# Reshaping a nanobody's interface with a DUF2249 protein

The starting design was a nanobody set against the helices and an adjoining loop of a DUF2249 domain-containing protein from Rhodospirillales. All structures and outcomes here are model predictions, not experimental results.

Target sequence: MPQATSHSTESIVDVRTLVPAQRHAKIFELVNGLAPGASFILVNDHDPKPLYYQLEAEYPKQFTWTYVERGPEVWRVAIGKIAQAA

Starting nanobody: QVQLQESGGGLVQAGGSLRLSCAASERISRRFFVGWFRQGPGKEREFAAAIFLLGGFTYYADSVKGRFTISRDNDKNTVYLQMNSLKPDDTAVYYCAATRYFGWGPSGDDDDVDYWGQGTQVTVSS

Folding the sequences together gives this model.
């Protein structure tokens, strides 16, 4: 059976021009507002691995994290909200 | 306003150990990273180690991995850096730093730090 591939919200969020406080605020706002099953692509100028741990702490087991591009100059990560069973 | 106070620096022989402490003037939100940057003579300040206060995730620069251990005591609002197998190249002023924004700057870049300590000198003699 064909399975549904993700075609929900797919947006590219490039934060490389923002100062760090603005990057943090924008990304947490976006993650907090994601619909179940939706995702966006974060574009950053370094490995955003510490963000993963902040998201895991704030939203345990509620998001997905997939590297799309691993630098060295440009880092792209797909960040999504899991589809809820309830 | 959080103020950070380092202690534990000093002179030590190569191969020796030191333990740095960073005490915060008040309880820091668990959503902060607390850690250490260092600046050696004639060098740019570089990241050494950090711990995420919630959950205890630790992160180290490659140059100190395996020799330095960062830990926390939330009851004392204190973060520790245990430095073992010290080398002359570890000679530096060590700065405690706290930030909500650590994940947004390059590793070893200090442009996203919210609070800095005054620094403590570590000198490793050969």
């Amino acid at each position: 059976m064909p399975q549904a591939t993700s075609h929900s919200t797919e947006s590219i969020v490039d934060v490389r021009t923002l100062v760090p406080a603005q990057r943090h605020a924008k990304i947490f706002e976006l993650v907090n507002g994601l619909a179940p099953g939706a995702s966006f692509i974060l574009v950053n100028d370094h490995d955003p691995k510490p963000l993963y741990y902040q998201l895991e702490a704030e939203y345990p087991k509620q998001f997905t994290w997939t590297y799309v591009e691993r630098g060295p100059e440009v880092w792209r990560v797909a960040i999504g909200k899991i589809a809820q069973a309830a | 306003q959080v103020q950070l106070q380092e202690s534990g620096g000093g002179l030590v022989q190569a191969g020796g150990s030191l333990r740095l402490s960073c005490a915060a003037s008040e309880r820091i939100s668990r959503r902060f990273f607390v850690g250490w940057f260092r600046q050696g003579p004639g060098k740019e300040r570089e990241f050494a180690a950090a711990i995420f206060l919630l959950g205890g995730f630790t992160y180290y620069a490659d140059s100190v991995k395996g020799r330095f251990t960062i830990s926390r005591d939330n009851d004392k609002n204190t973060v520790y850096l245990q430095m073992n197998s010290l080398k002359p190249d570890d000679t530096a002023v060590y700065y405690c730093a706290a930030t909500r924004y650590f994940g947004w700057g390059p590793s070893g870049d200090d442009d996203d730090v919210d609070y800095w300590g005054q620094g403590t000198q570590v000198t490793v003699s050969s």

Numbering is sequential along each chain rather than by an antibody scheme. The nanobody's first two binding loops, CDR1 and CDR2, lay along the target helix running from Pro50 to Glu58, where binder Arg31 formed a salt bridge with Glu58. The third, CDR3, covered the target helix around Pro20 and reached His46 in the loop. Each mutant was compared with the baseline, the best design so far, and all mutations were in the binder.

## CDR3 and the center of the site

The first mutant was Phe33→Leu + Arg100→Lys + Gly105→Leu. Phe33 had rested on target Pro50 and Gln54, while Arg100 and Gly105 had made backbone hydrogen bonds to target Gln54 and His46, respectively. The mutant ranked lower. It could not be placed reliably on the target, leaving the cause unclear.

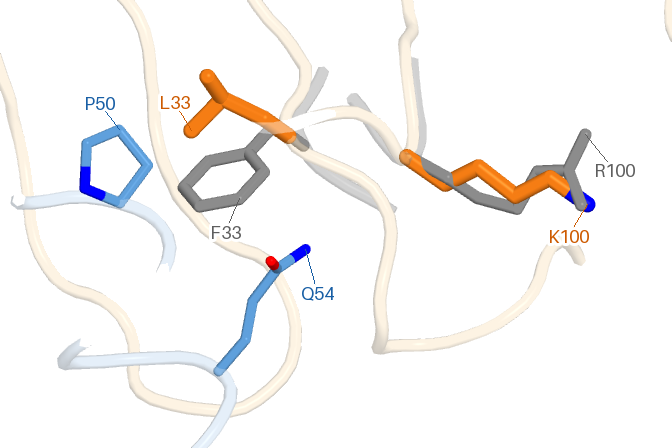
Arg100→Lys and Phe33→Leu near target Pro50 and Gln54, with old side chains gray, new ones orange and target residues blue. These views use one predicted model apiece and draw its polar contacts as dashes; the description keeps to bonds found in a majority of the models.

Phe102→Trp enlarged a ring that had touched target Pro50. It was predicted to be helpful and became the baseline. The tryptophan kept that contact and added target Arg23, His24, Asn44, Pro48, Leu51 and Gln54, suggesting that the larger ring bridged the helices better in this version of CDR3.

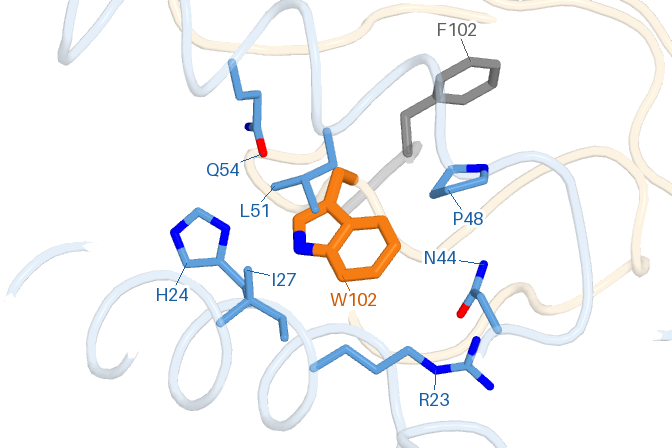
Phe102→Trp among target Arg23, His24, Asn44, Pro48 and Leu51.

Pro106→Tyr replaced a proline that only grazed target His46, and was inferior by the score. Tyrosine did lie against His46, but perhaps the contact did not repay the loss of proline's rigidity.

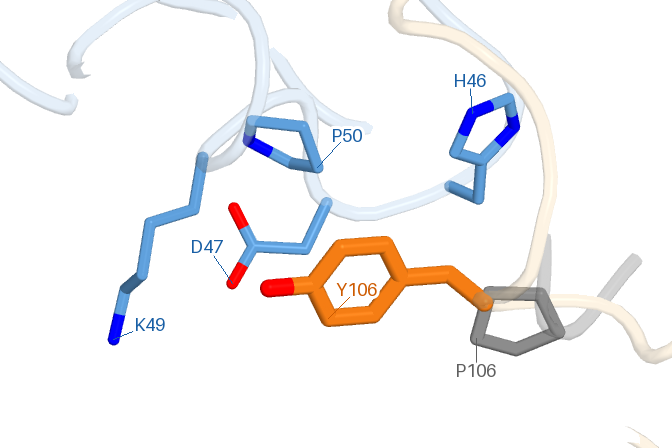
Pro106→Tyr beside target His46 and Asp47.

Asp112→Tyr altered a residue that touched target Pro20 and Ala21 and hydrogen-bonded to the Ala21 backbone. The change was expected to hurt. The ring added contact with target Val19 but lost the hydrogen bond, probably a poor exchange.

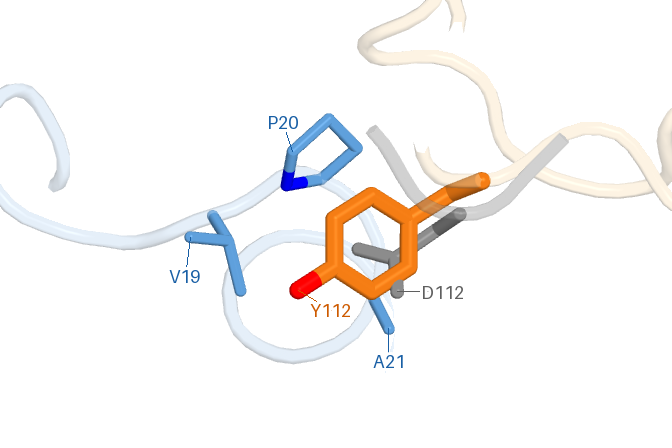
Asp112→Tyr beside target Val19, Pro20 and Ala21.

## CDR2 and the Tyr53 helix

In Phe52→Met + Asp111→Val, the phenylalanine had covered target Tyr53, Gln54 and Ala57, and the aspartate had skimmed Val19 and Pro20. This mutant ranked far lower, with no dependable binding position. Flexible methionine may have been a poor substitute for a flat ring, though neither mutation was tested alone.

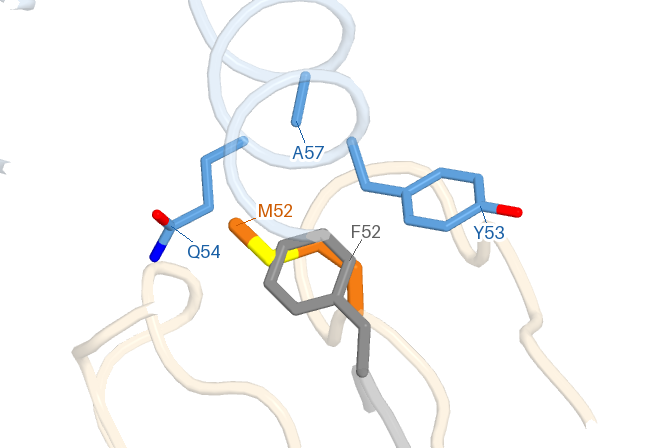
Phe52→Met near target Tyr53, Gln54 and Ala57.

Phe57→Asp + Gly105→Pro changed a ring lying on target Lys49, Pro50 and Tyr53, and a glycine that by now had no lasting contact. The pair was predicted to be very harmful, and its placement was uncertain. Putting a charge against proline and tyrosine surfaces was plausibly costly, but the new backbone constraint could also have contributed.

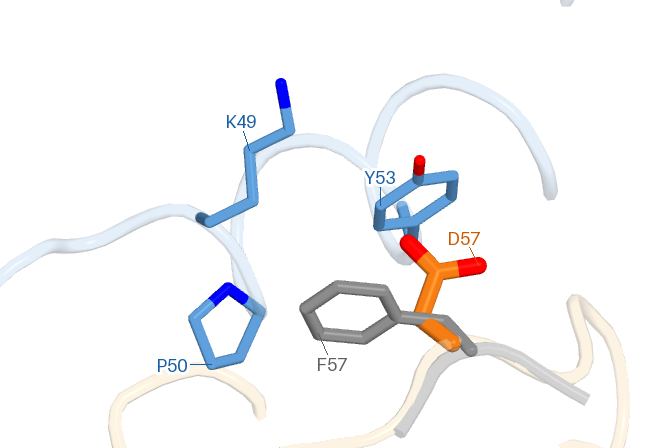
Phe57→Asp, overlaid on the earlier design's pose, near target Lys49, Pro50 and Tyr53.

## CDR3 between Pro20 and His46

Arg100→Met + Asp109→Glu involved an arginine with a backbone hydrogen bond to target Gln54 and an aspartate touching Pro20. It ranked lower. The hydrogen bond survived, but Glu109 lost steady contact and the nanobody shifted. Binder Trp104 gained target Arg23, Leu42 and Leu51, while binder Trp102 lost Arg23 and His24, and binder Phe57 lost Lys49. The rearrangement apparently cost more than it returned.

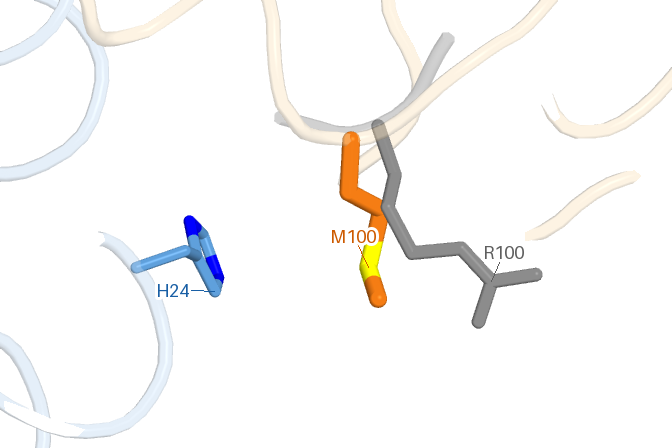
Arg100→Met near target His24.

Gly103→Ser + Asp110→Glu changed a glycine that brushed target Pro20 and His46, and an aspartate with no regular partner. Superior by the score, the pair was carried forward. Ser103 leaned on target Arg23 and made a backbone hydrogen bond to His46, whereas Glu110 stayed unengaged. Serine was therefore the likelier contributor, though its effect was not isolated.

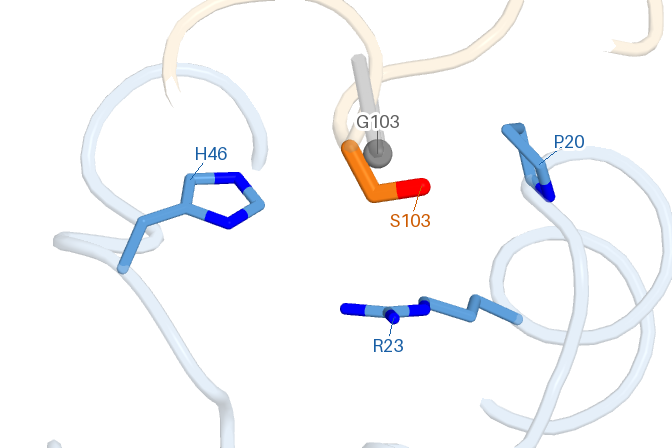
Gly103→Ser among target Pro20, Arg23 and His46.

Next came Arg100→Lys + Ser107→Tyr, at residues that had contacted target Gln54 and His46, respectively. The combination was expected to hurt. Lys100 retained the backbone hydrogen bond, Tyr107 added target Asp45, and binder Asp111 lost target Val19. These small differences did not clearly explain the result.

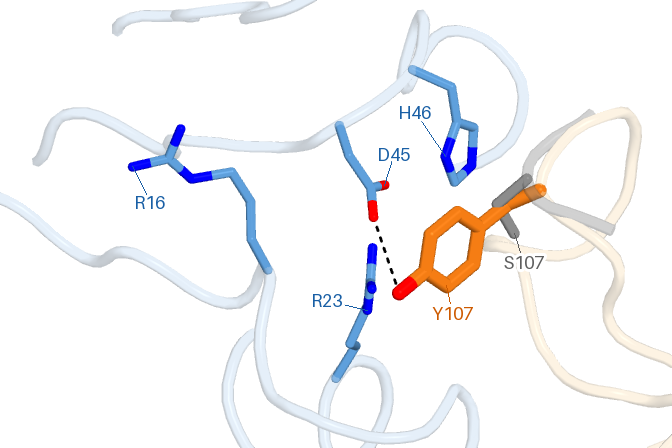
Ser107→Tyr near target Arg16, Arg23, Asp45 and His46.

Trp102→Phe + Pro106→Val shrank the ring spanning target Arg23, His24, Asn44, Pro48, Pro50 and Leu51, and replaced a proline without stable contacts. The mutant ranked far lower. No trustworthy arrangement emerged, possibly because the loop lost packing and stiffness together.

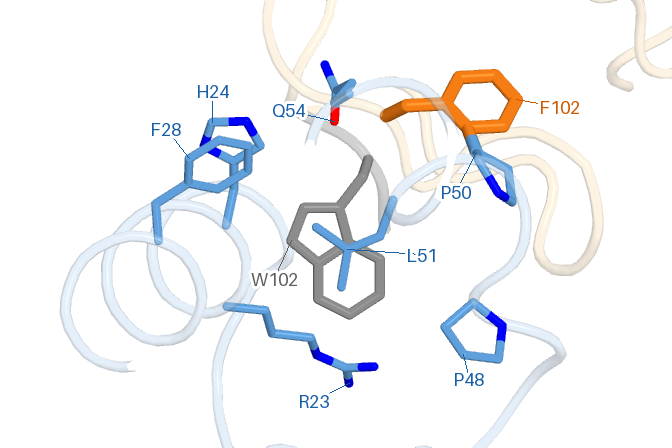
Trp102→Phe among target Arg23, His24, Pro48, Pro50 and Leu51.

## The rim of the interface

Gly55→Ala + Gly105→Pro + Pro106→Tyr altered positions that all lacked consistent target contact. This mutant ranked higher and became the baseline. Ala55 met target Tyr53 and Tyr106 met His46, while Pro105 stayed off the target. Contacts along the helix were also redistributed: binder Arg31 gained target Gln54 and Ala57, which binder Phe33 and Leu54 respectively lost.

Because Pro106→Tyr alone had ranked lower, its surroundings seemed to matter. Pro105 may have restored the stiffness lost next door, although Ala55 or the mutations adopted in between could also have been responsible.

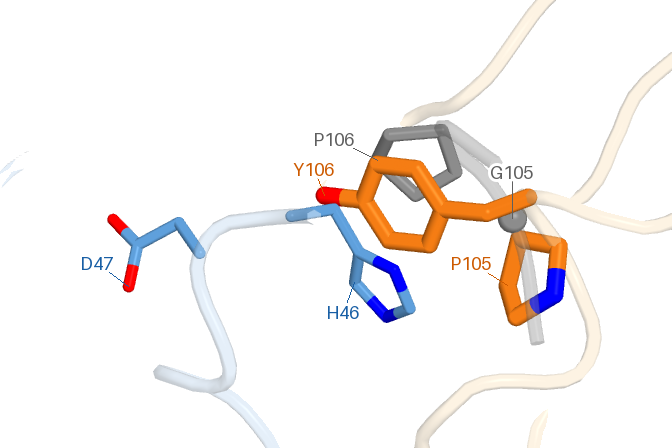
Pro106→Tyr and Gly105→Pro beside target His46 and Asp47.

Asp112→Glu lengthened an acidic residue resting on target Pro20. It was predicted to be harmless but no improvement, so the baseline stood. Glutamate reached target Val19 and hydrogen-bonded to the Ala21 backbone. Either acid seemed to suit this spot, perhaps because the start of a helix tends to welcome negative charge.

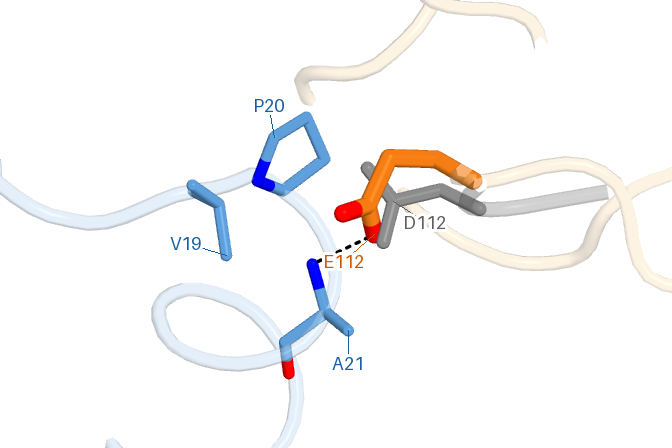
Asp112→Glu beside target Val19, Pro20 and Ala21.

## The CDR3 tip and the pocket by Leu51

Thr99→Ser + Trp102→Phe changed a threonine with no steady partner and the tryptophan lodged among target Arg23, His24, Asn44, Pro48, Pro50 and Leu51. The pair was expected to help and entered the baseline. Phe102 kept Arg23, Pro48 and Leu51 and picked up target Ile27 and His46. Binder Ser103 gained contact with target Pro20 and hydrogen bonds to Arg23 and His46.

Phenylalanine had fared worse in earlier settings. In the remodeled loop, the smaller ring may have let Ser103 settle against the target, with Ser99 possibly assisting indirectly.

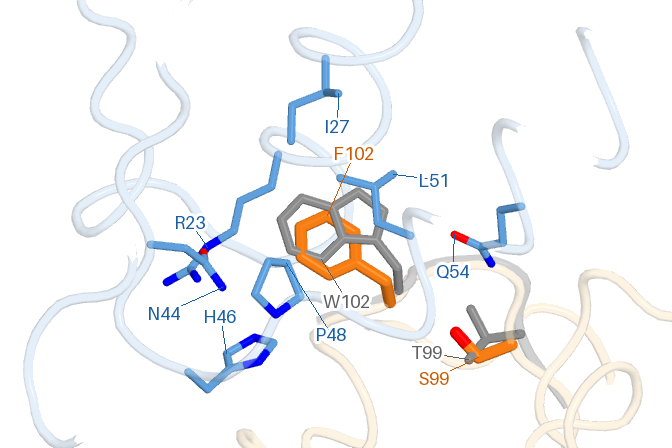
Trp102→Phe and Thr99→Ser with target Arg23, Ile27, His46, Pro48 and Leu51.

In Leu54→Lys + Tyr101→Leu + Trp104→Gly, the leucine had touched target Tyr53, the tyrosine had covered Pro20, Ala21 and His24, and the tryptophan had only brushed Pro20. The mutant was far inferior by the score and had no convincing placement. Lost aromatic packing, added charge or a looser loop could each have been to blame.

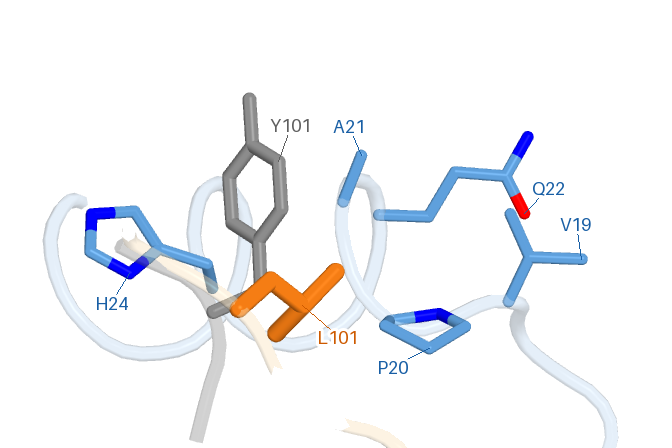
Tyr101→Leu, overlaid on the earlier design's pose, near target Pro20, Ala21 and His24.

Trp104→Tyr changed only that tryptophan, with its glancing contact to target Pro20. It ranked far lower. Tyr104 found no stable partner, binder Phe102 lost target His46, and binder Ser103 lost its hydrogen bond to Arg23. The tryptophan probably supported the loop's shape, a role that its own target contacts would not reveal.

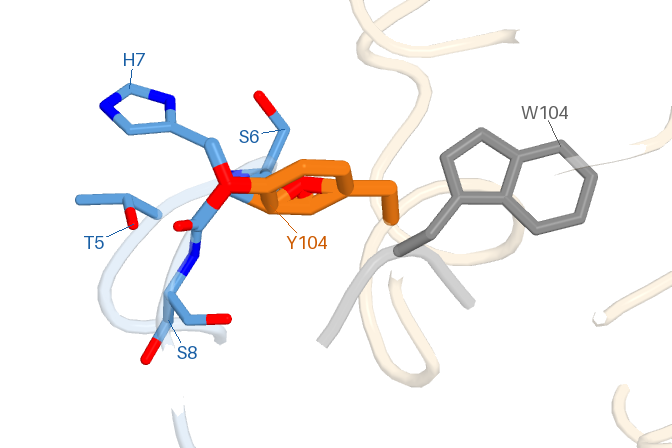
Trp104→Tyr, with the old binder overlaid on the new pose, near target Thr5, Ser6, His7 and Ser8.

Arg100→Leu + Phe102→Tyr altered an arginine contacting target His24 and Gln54, and the ring seated among Arg23, Ile27, His46, Pro48 and Leu51. The mutant ranked about level and was not adopted. Those contacts all persisted, and Tyr102 added a hydrogen bond to target Asn44. The cost of burying a hydroxyl may have canceled that gain, or the mutations may have offset each other.

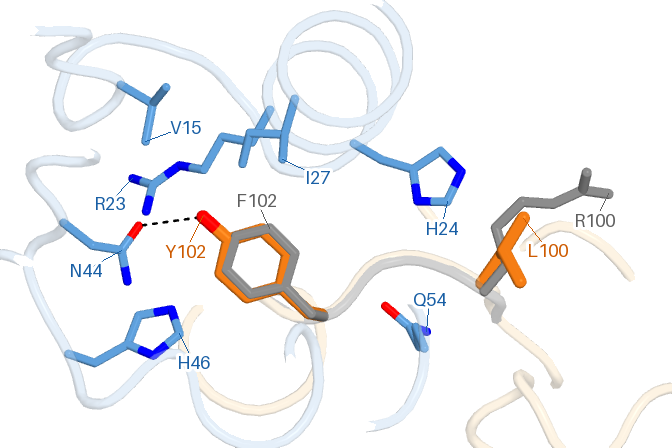
Phe102→Tyr and Arg100→Leu with target Arg23, His24, Asn44 and Gln54.

Phe57→Pro + Phe102→Trp replaced the ring on target Lys49, Pro50 and Tyr53 and enlarged the one by Ile27 and Leu51. This was expected to hurt badly. Pro57 kept only Tyr53, Trp102 did not retain Ile27, and binder Ser103 lost its hydrogen bond to target Arg23. Both disturbed CDR2 packing and crowding in CDR3 were plausible causes.

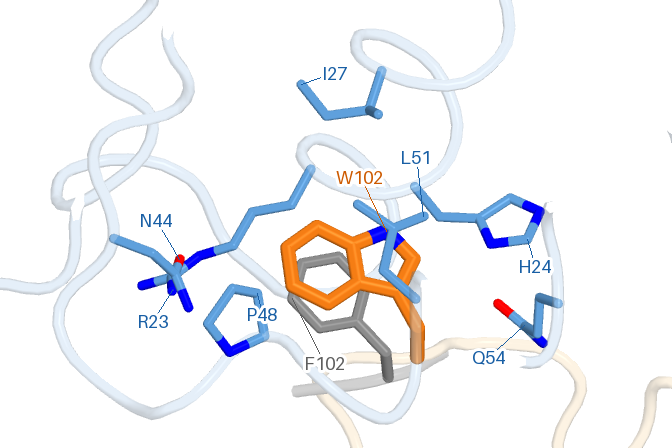
Phe102→Trp among target Arg23, His24, Ile27, Asn44 and Leu51.

Ser103→Arg + Tyr106→Thr changed the serine hydrogen-bonded to target Arg23 and His46, and the tyrosine lying on His46. The pair was predicted to be strongly harmful. No reliable complex resulted. A bulky positive residue beside target Arg23 may have been unfavorable, as may the loss of the tyrosine ring.

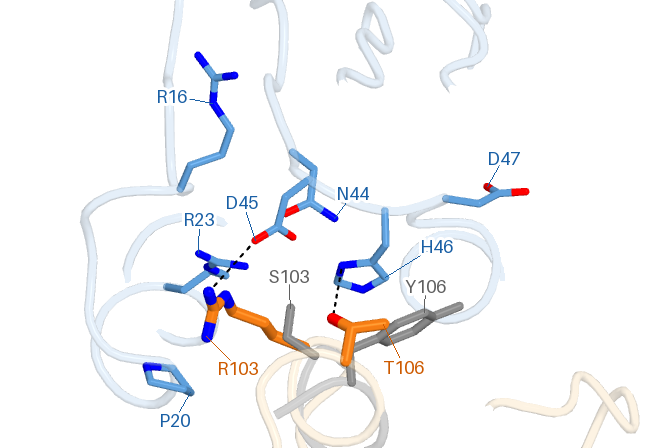
Ser103→Arg and Tyr106→Thr near target Pro20, Arg23 and His46.

Phe102→Glu put an acid in place of the ring touching target Arg23, Ile27, His46, Pro48 and Leu51. It ranked far lower. Glutamate hydrogen-bonded to His46 but lost Arg23 and Ile27, and binder Ser103 lost its hydrogen bonds to the target. A charge probably suited this largely nonpolar pocket poorly.

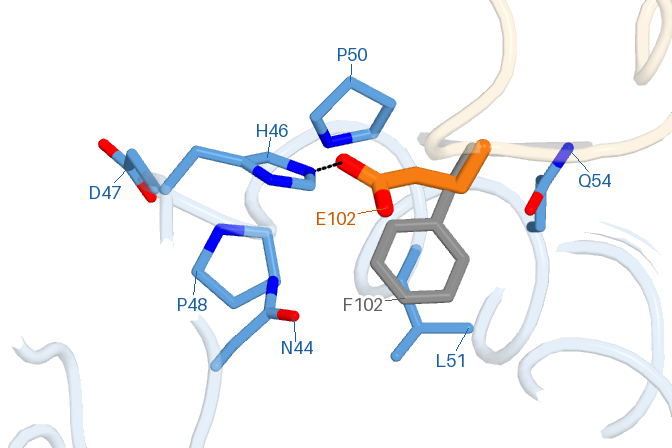
Phe102→Glu among target His46, Pro48, Pro50 and Leu51.

## The whole interface

The best design carried Gly55→Ala + Thr99→Ser + Gly103→Ser + Gly105→Pro + Pro106→Tyr + Asp110→Glu, with position 102 back at phenylalanine. It ranked far higher than the start, and its interface was predicted with confidence.

Final nanobody: QVQLQESGGGLVQAGGSLRLSCAASERISRRFFVGWFRQGPGKEREFAAAIFLLAGFTYYADSVKGRFTISRDNDKNTVYLQMNSLKPDDTAVYYCAASRYFSWPYSGDEDDVDYWGQGTQVTVSS

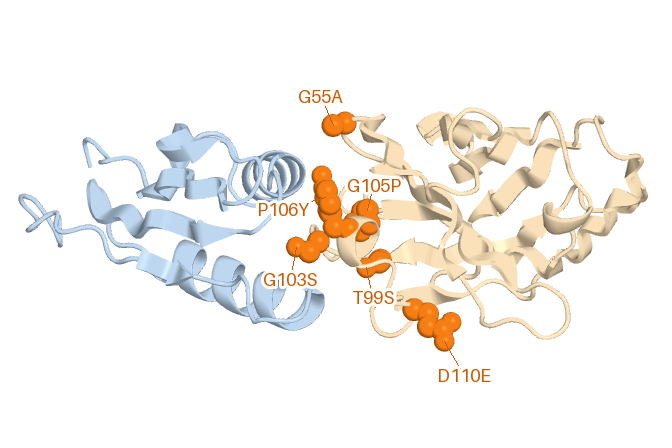
The final complex, with the target pale blue, the binder pale orange and side chains that differ from the start as orange spheres.

The predictions favored an aromatic ring at binder position 102, against target Arg23, Pro48 and Leu51. Tryptophan suited the original loop, while phenylalanine, or tyrosine alongside Leu100, suited the remodeled one. Next to it, they favored a small polar Ser103 bonding to target Arg23 and His46, with Trp104 retained as a likely support. The best design also laid binder Tyr101 on the target's Pro20 helix, binder Phe52 and Phe57 around target Pro50 and Tyr53, and binder Arg31 against target Glu58. An acid was preferred to tyrosine at binder position 112, and Tyr106 was favored only in a combination that included Pro105 and Ala55.

The predictions argued against an acid at binder position 102, a smaller residue at 104, and combinations that put arginine at 103 or removed the rings at 33, 52, 57 or 101. Extra contacts at the rim were not enough by themselves, and mutants that broke Ser103's hydrogen bond to target Arg23 consistently ranked far lower.